# Side chains at the interface of an antibody and a DUF6894 protein

The target is a DUF6894 domain-containing protein from Hyphomicrobiales: MPRFYFNLVTGSGVVVDPEGTELATLDEARSEAIFDARTLMSEAVLRGRDISDQQIHICDDAGTLLAIVGFGDAIRRCE

The starting binder is an antibody Fv: VH: QVQLVQSGAEVKKPGASVKVSCKAFGYTFTTSYIHWVRQAPGQGLEWVGWIDPEDGDTRYAQKFQGRVTMTRDTSISTAYMELSRLRSDDTAVYYCARMGIHLSRALGSWGQGTMVTVSS VL: DIQMTQSPSSVSASVGDRVTIACQASQYIDAYLNWYQQRPGKAPQLLIYAARYLHSGVPSRFSGSGSGTDFTLTINSLQPEDFATYYCQQSSRDSSTFGGGTKLEIK

Predicted complex (target, then binder):
């Protein structure tokens, strides 16, 4: 199985995923990253913070960028 | 490789305090919460609380509020849990665990545990 | 606080059996349900996160399902190393809660 790394990109830098996760497909990795983004945003809202400008960069073992999940794109605005 | 290494076993008398350490390796210490979980002999897992190593913010389970203090020293990538006014039912193995950002707040890495024995 | 109820509290099974363990939350927790395995004398180890994703290195005979309040852990074709205690844990709130555990014993 391929291993995917979920690096968090913030305004102050990058939080590197030190372990990675074995998943069958990039689509599964995107789904996990969307769930991660929603989790992090819900915590931030409770502290009065908007982090919707952050991103998760999904990379392979070599550090090649495979996909970007923007936090703002992980939620749907009502209206 | 993420690793958490805890301090050695402690034997304490009722009324004393204990401070357990948890040294982190293999990641940037300030980017992940450290949780503390205990397990009395023959019993299940009991959540004690967490610390955010970046700013020192903490949350404690209600039953430990007022007796537990969690701190950290970012210069040596080490978290601490101090439990005061010990009683016999505080006898347990105390674990530290790292909350993974990607792992939906699951505890992906655990220390080896520290046995704390409180006996009169 | 969110109460986590695990059932059964213990189960006896043979190598090769299929075992299902249930976990129920007292409140809606979406998919913020994690499963841990603890072998005797060892620290717990993460098995499944977010109700259904296998942690790195966990064999595919383990699977998780559920969302909301009702969750299951399934072990297909039980192996000798699977005889351990299993815990669920909710991670949907600022505090966390473990289930009471399920001890899986050899028959």
């Amino acid at each position: 199985m391929p291993r995917f790394y979920f690096n968090l990109v913030t305004g102050s830098g990058v939080v590197v995923d030190p372990e990675g996760t074995e998943l069958a497909t990039l689509d599964e990795a995107r789904s996990e990253a969307i769930f991660d983004a929603r989790t992090l945003m819900s915590e931030a809202v409770l502290r009065g913070r908007d982090i919707s400008d952050q991103q998760i960069h999904i990379c392979d073992d070599a550090g090649t960028l495979l996909a970007i999940v923007g936090f703002g794109d992980a939620i749907r605005r009502c209206e | 490789q993420v690793q958490l290494v805890q301090s050695g076993a402690e034997v304490k008398k009722p009324g004393a305090s204990v401070k357990v350490s948890c040294k982190a390796f293999g990641y940037t210490f300030t980017t992940s919460y450290i949780h503390w979980v205990r397990q009395a002999p023959g019993q299940g897992l009991e959540w004690v609380g967490w610390i955010d190593p970046e700013d020192g913010d903490t949350r404690y389970a209600q039953k430990f509020q007022g007796r537990v203090t969690m701190t950290r020293d970012t210069s040596i990538s080490t978290a601490y849990m101090e439990l005061s006014r010990l009683r016999s039912d505080d006898t347990a193995v105390y674990y530290c665990a790292r909350m993974g950002i990607h792992l939906s707040r699951a505890l992906g890495s655990w220390g080896q545990g520290t046995m704390v024995t409180v006996s009169s | 606080d969110i109460q986590m109820t695990q059932s059964p509290s213990s189960v006896s099974a043979s190598v090769g059996d299929r075992v299902t363990i249930a976990c129920q939350a007292s409140q809606y927790i979406d998919a913020y349900l994690n499963w841990y395995q603890q072998r005797p004398g060892k620290a717990p180890q993460l098995l499944i996160y977010a109700a259904r994703y296998l942690h790195s290195g966990v064999p595919s005979r383990f699977s998780g399902s559920g969302s909301g309040t009702d969750f299951t852990l399934t072990i297909n074709s039980l192996q000798p190393e699977d005889f351990a205690t299993y815990y669920c844990q909710q991670s949907s709130r600022d505090s966390s809660t473990f289930g009471g555990g399920t001890k899986l014993e050899i028959k």

The site combines a helical face of the target, from S31 to R47, with strand residues such as F6 and V15 and a loop running from P18 to E22. It offers hydrophobic surfaces, including F35 and L40, among the acidic side chains of E32, D36 and E43.

Binder residues carry the label HC for the heavy chain or LC for the light chain, and unlabelled residues belong to the target. Numbering is sequential along each chain. Every structure and every effect described here is computed rather than measured.

## CDR-H3 and the LC framework

The first variant combines HC T31M, HC H102S and HC S104D, and versus the starting design it is predicted to bind far worse. At the start, HC T31 in CDR-H1 rests on V15, and HC S104 in CDR-H3 rests on F35. HC H102, also in CDR-H3, lies against F6, E32 and D36 and hydrogen-bonds to T21, E32 and D36. The variant cannot be placed reliably on the target, and this comparison does not separate the three changes.

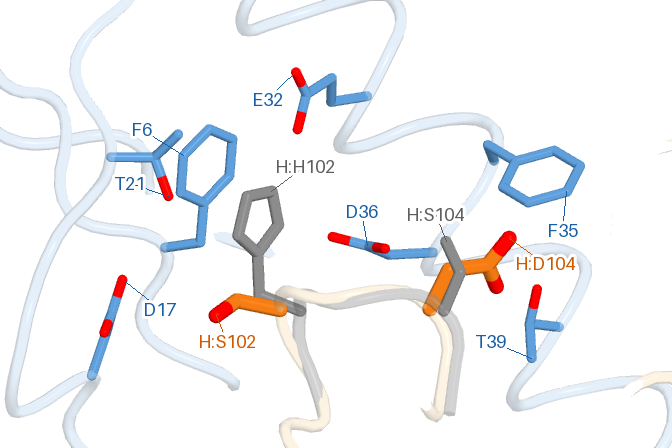
HC H102S and HC S104D are laid onto the earlier pose near F6, E32, F35 and D36, with old side chains gray, new ones orange and target residues blue. Each close-up shows one of several predicted models, with close polar atoms joined by dashes; the discussion ignores those that don't recur across predictions.

With HC H102S alone, the modelled interface is far worse than that of the starting design. No dependable binding pose emerges. Histidine can donate and accept hydrogen bonds while offering a flat ring for packing, and serine is probably too short to span the same partners.

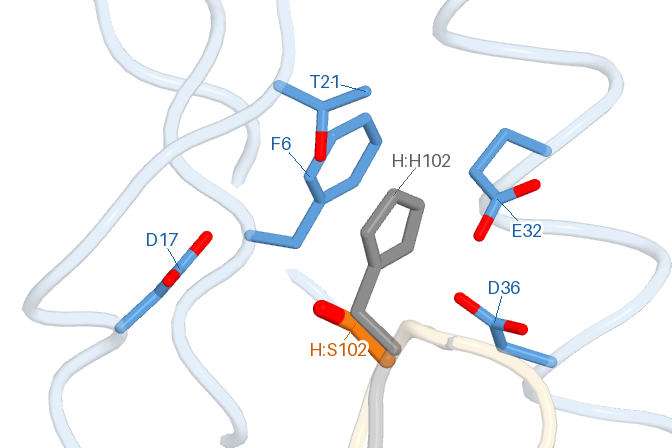
HC H102S is shown with target F6, T21, E32 and D36.

After LC Y49W, the predicted affinity is much lower. This framework tyrosine sits against E32 and hydrogen-bonds to it. Tryptophan is bulkier and lacks the hydroxyl, so it may be unable to reproduce that contact, although the pose is too uncertain to tell.

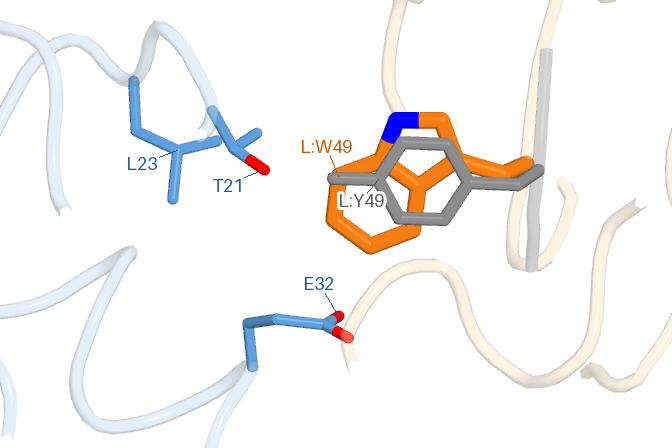
LC Y49W is shown with target T21, L23 and E32.

The variant HC R105Y gives a large predicted loss of affinity. In CDR-H3, HC R105 lies along T39 and E43 and forms a salt bridge with E43. Tyrosine has no positive charge to offer that carboxylate, a plausible reason why the variant finds no convincing placement.

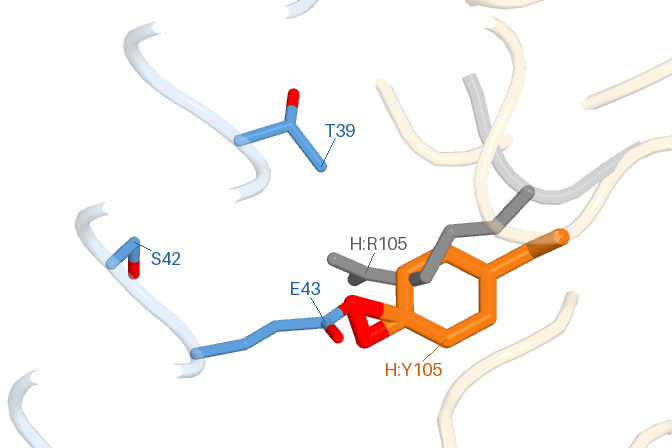
HC R105Y is shown with target T39, S42 and E43.

The bottom line on HC Y27M, HC H102Y and LC A50F together is much poorer predicted binding. HC Y27 in CDR-H1 originally meets P18, LC A50 in CDR-L2 meets F35, and HC H102 holds its polar network. Larger rings at the latter two positions could crowd the interface, but the pose is unresolved and no single change can be blamed. The starting design remains the best design so far.

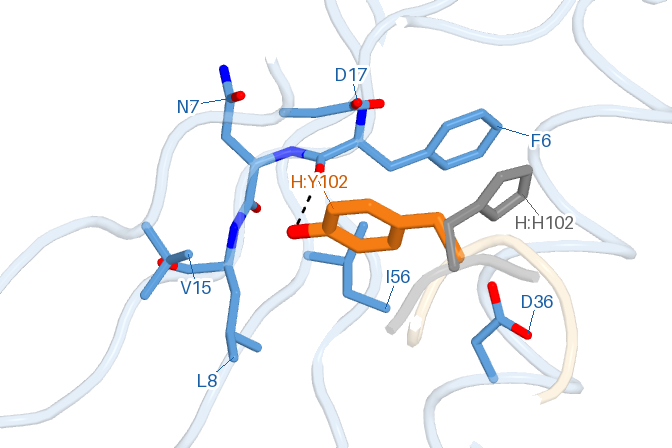
HC H102Y is shown with target F6, L8, V15, D36 and I56.

## CDR-H1 and CDR-L3

Versus the best design so far, HC Y27F is predicted to bind about equally well. The tyrosine lies against P18, whereas phenylalanine only grazes it, and a hydrogen bond from LC S56 to R3 disappears elsewhere. The tyrosine's hydroxyl appears to matter little here, and the change is not kept.

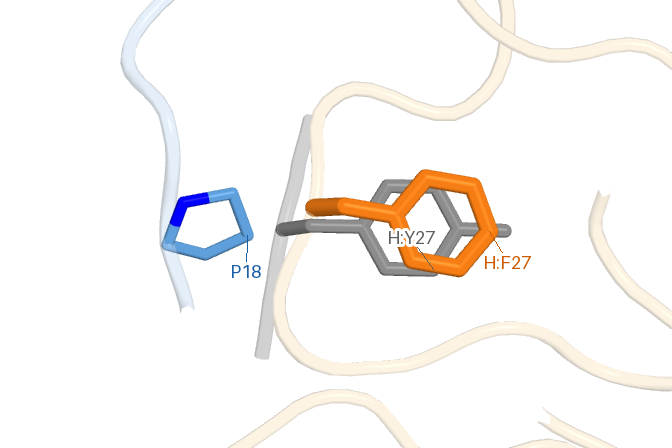
HC Y27F is shown with target P18.

With HC T31D, the modelled interface is better than that of the best design so far. Threonine and aspartate both rest on V15 from this CDR-H1 position. The new negative charge has no evident partner, so the contacts do not explain the gain. HC T31D is carried forward.

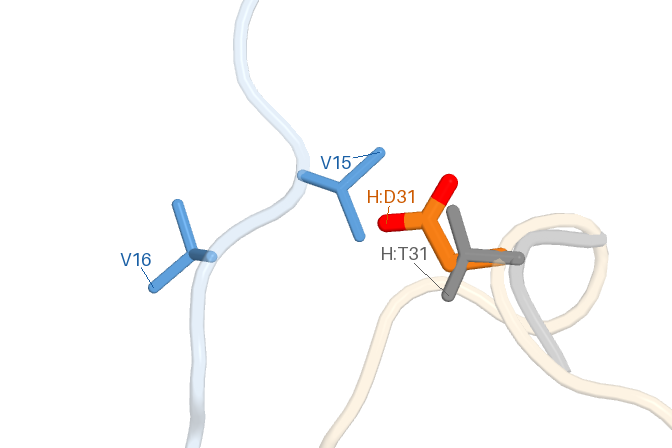
HC T31D is shown with target V15 and V16.

After LC S91Y, the predicted affinity is much higher. This CDR-L3 serine has no consistent contact with the target, and even tyrosine only brushes E43. Elsewhere, the backbone of HC S104 gains a hydrogen bond to D36 and HC R105 gains contact with L40, while hydrogen bonds from HC S109 to E19 and from LC Y32 to T39 are lost. The larger ring may act indirectly, supporting CDR-H3 in a position that suits the target helix. LC S91Y joins HC T31D in the best design so far.

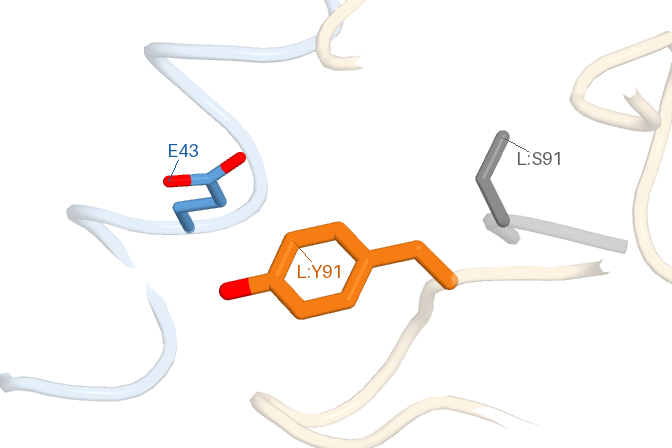
LC S91Y is shown with target E43.

## In and around CDR-L2 and CDR-H3

The variant LC Y49F brings a large predicted loss of affinity. Phenylalanine still touches E32 but cannot hydrogen-bond to it. The pose also shifts, and HC R98 loses its contact with P18. Since both phenylalanine and tryptophan fare badly at this framework position, an aromatic ring seems insufficient, and the tyrosine hydroxyl probably helps set the binder's orientation.

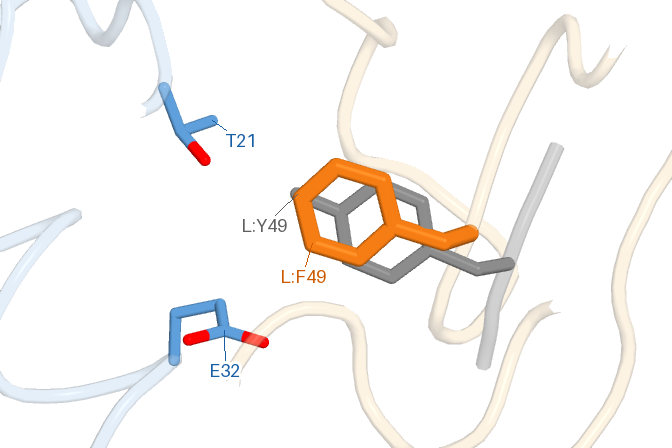
LC Y49F is shown with target T21 and E32.

For HC R98L, HC H102V and HC R105K together, the upshot is much poorer predicted binding. In the best design so far, HC R98 touches P18 and forms a salt bridge with E19, HC H102 links T21, E32 and D36, and HC R105 pairs with E43. Leucine and valine cannot make those polar contacts, while lysine keeps the charge with a shorter reach. No trustworthy pose results, and the share of each CDR-H3 change is unknown.

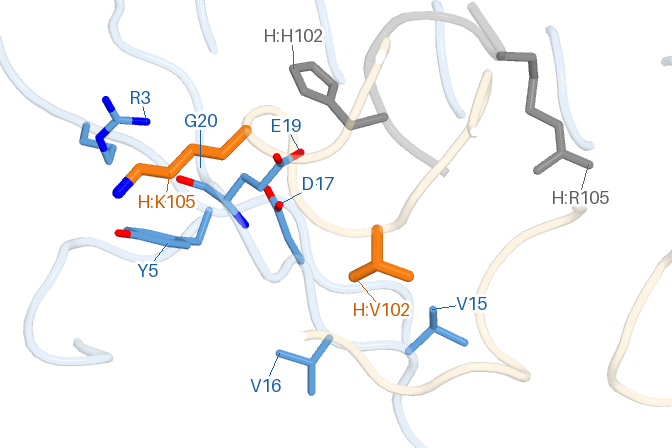
HC H102V and HC R105K are laid onto the earlier pose, with target R3, Y5, V15, D17 and E19 drawn.

Versus the best design so far, LC R52K is expected to bind about as well. Neither arginine nor lysine makes a lasting target contact from this CDR-L2 position, and the charge is preserved, which fits a neutral result. The arginine stays.

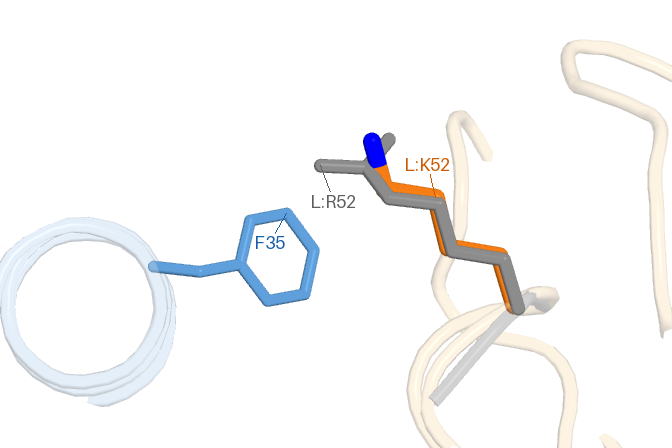
LC R52K is shown with target F35.

With HC H102L, the computed interface is far worse than that of the best design so far. Leucine fits against F6, D36 and I56 but gives up the hydrogen bonds to T21, E32 and D36. LC S56 gains a hydrogen bond to R3, while HC R98 parts from P18 and LC Y53 from E32. Covering acidic groups without supplying a hydrogen-bond partner is generally costly, which may explain why hydrophobic packing is a poor substitute here.

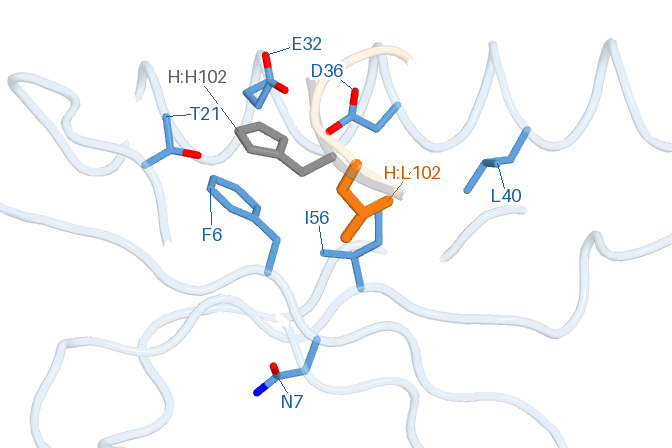
HC H102L is shown with target F6, T21, E32, D36 and I56.

After HC H102S, now in the design carrying HC T31D and LC S91Y, the predicted affinity is lower. Serine retains only the contact with F6, and elsewhere HC I101 no longer lies against L40, nor HC R105 against E43. New contacts do appear: a salt bridge from HC D57 to R47, a backbone hydrogen bond from HC L103 to E32, and LC S56 against E22. They apparently fail to replace the histidine's network. The loss is milder than in the starting design, which suggests that the cost of a change depends on its background.

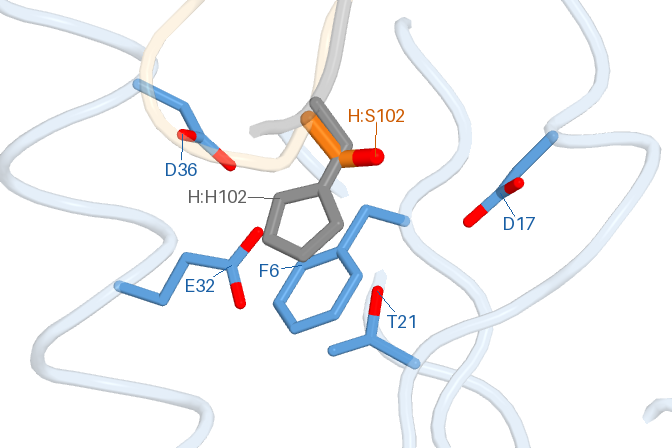
HC H102S is shown with target F6, D17, T21, E32 and D36.

The variant LC S56Q gives a predicted loss of affinity. In the best design so far, this CDR-L2 serine hydrogen-bonds to the backbone of E22, whereas glutamine bonds to R3 instead. Trading one hydrogen bond for another need not be neutral, and the longer, more flexible side chain may cost more to hold in place. The serine is retained.

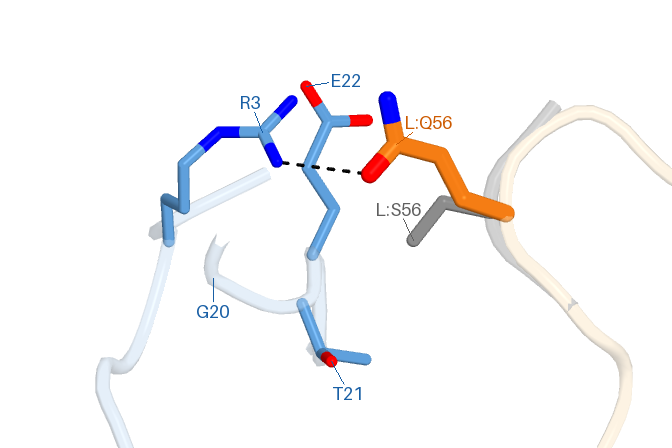
LC S56Q is shown with target R3, G20, T21 and E22.

## The target helix and the P18 loop

Taken together, HC Y27W, LC Y32W and LC Y53W come out with improved predicted binding. HC W27 rests on P18 as the tyrosine does. In CDR-L1, LC W32 keeps the contacts with F35 and T39, reaches S42 and adds a hydrogen bond to T39. In CDR-L2, LC W53 extends from E32 to S31 and F35. Broader coverage of the helix by the larger rings is a plausible explanation, although no variant tests these changes separately. All three are carried forward.

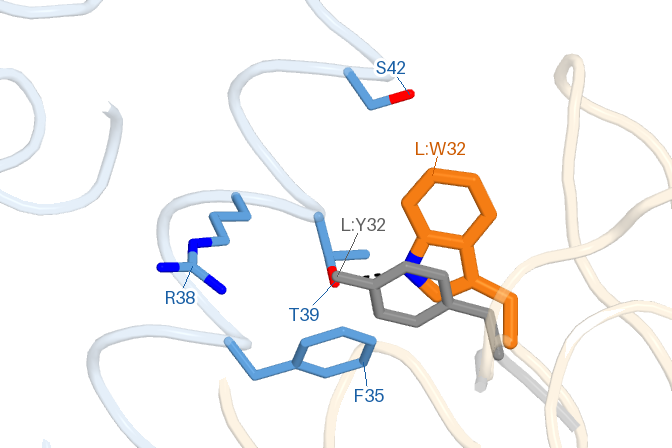
LC Y32W is shown with target F35, R38, T39 and S42.

Versus the best design so far, HC S104E is predicted to bind far worse. The small serine sits against F35 while its backbone hydrogen-bonds to D36. Glutamate would bring extra bulk and a negative charge near that aspartate. Either could disturb the fit, but there is no reliable pose to distinguish them.

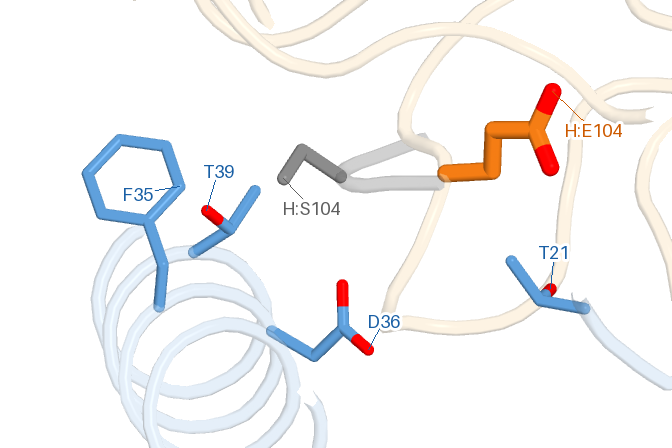
HC S104E is laid onto the earlier pose beside target T21, F35, D36 and T39.

With HC R105N, the modelled interface is far worse than that of the best design so far. Arginine runs along T39, L40 and E43 and forms its salt bridge with E43, while the asparagine variant has no well-defined placement. Small, neutral asparagine fares badly just as large, neutral tyrosine does, which suggests that this position needs a positive charge on a long side chain.

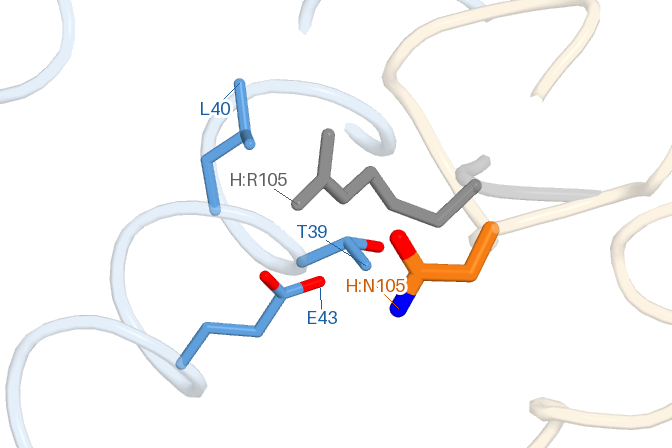
HC R105N is laid onto the earlier pose beside target T39, L40 and E43.

## The whole interface

The best design overall carries HC Y27W, HC T31D, LC Y32W, LC Y53W and LC S91Y: VH: QVQLVQSGAEVKKPGASVKVSCKAFGWTFTDSYIHWVRQAPGQGLEWVGWIDPEDGDTRYAQKFQGRVTMTRDTSISTAYMELSRLRSDDTAVYYCARMGIHLSRALGSWGQGTMVTVSS VL: DIQMTQSPSSVSASVGDRVTIACQASQYIDAWLNWYQQRPGKAPQLLIYAARWLHSGVPSRFSGSGSGTDFTLTINSLQPEDFATYYCQQYSRDSSTFGGGTKLEIK

It is predicted to bind far better than the starting design, and its interface is modelled with confidence.

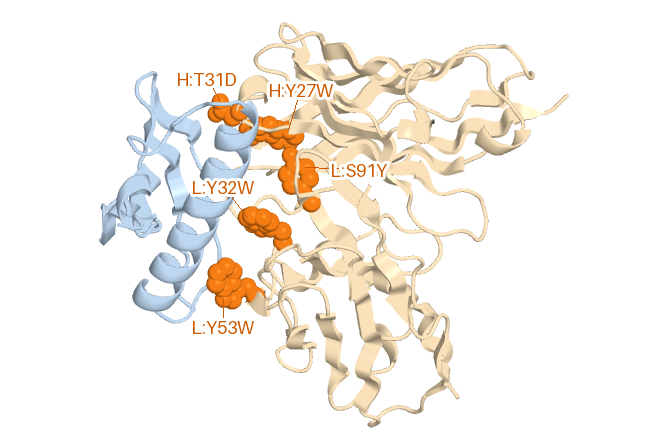
The final complex is shown with the target pale blue, the binder pale orange and the side chains that differ from the start as orange spheres.

The predictions favor a binder that meets the target's acidic helix with well-placed polar groups. Three positions appear to carry the interface: histidine at HC 102 for T21, E32 and D36, arginine at HC 105 for E43, and tyrosine at LC 49 for E32. Serine is preferred to glutamate at HC 104, close to F35 and D36, and to glutamine at LC 56, beside the target loop.

Around this core, the predictions favor tyrosine at LC 91, probably for indirect support, and aspartate at HC 31, for reasons the contacts leave open. Tryptophans at HC 27, LC 32 and LC 53 are favored as a set, covering P18 and the surface around F35. The predictions argue against shrinking HC H102 or making it hydrophobic, removing the charge of HC R105, dropping the hydroxyl of LC Y49, and placing a long acidic side chain at HC 104.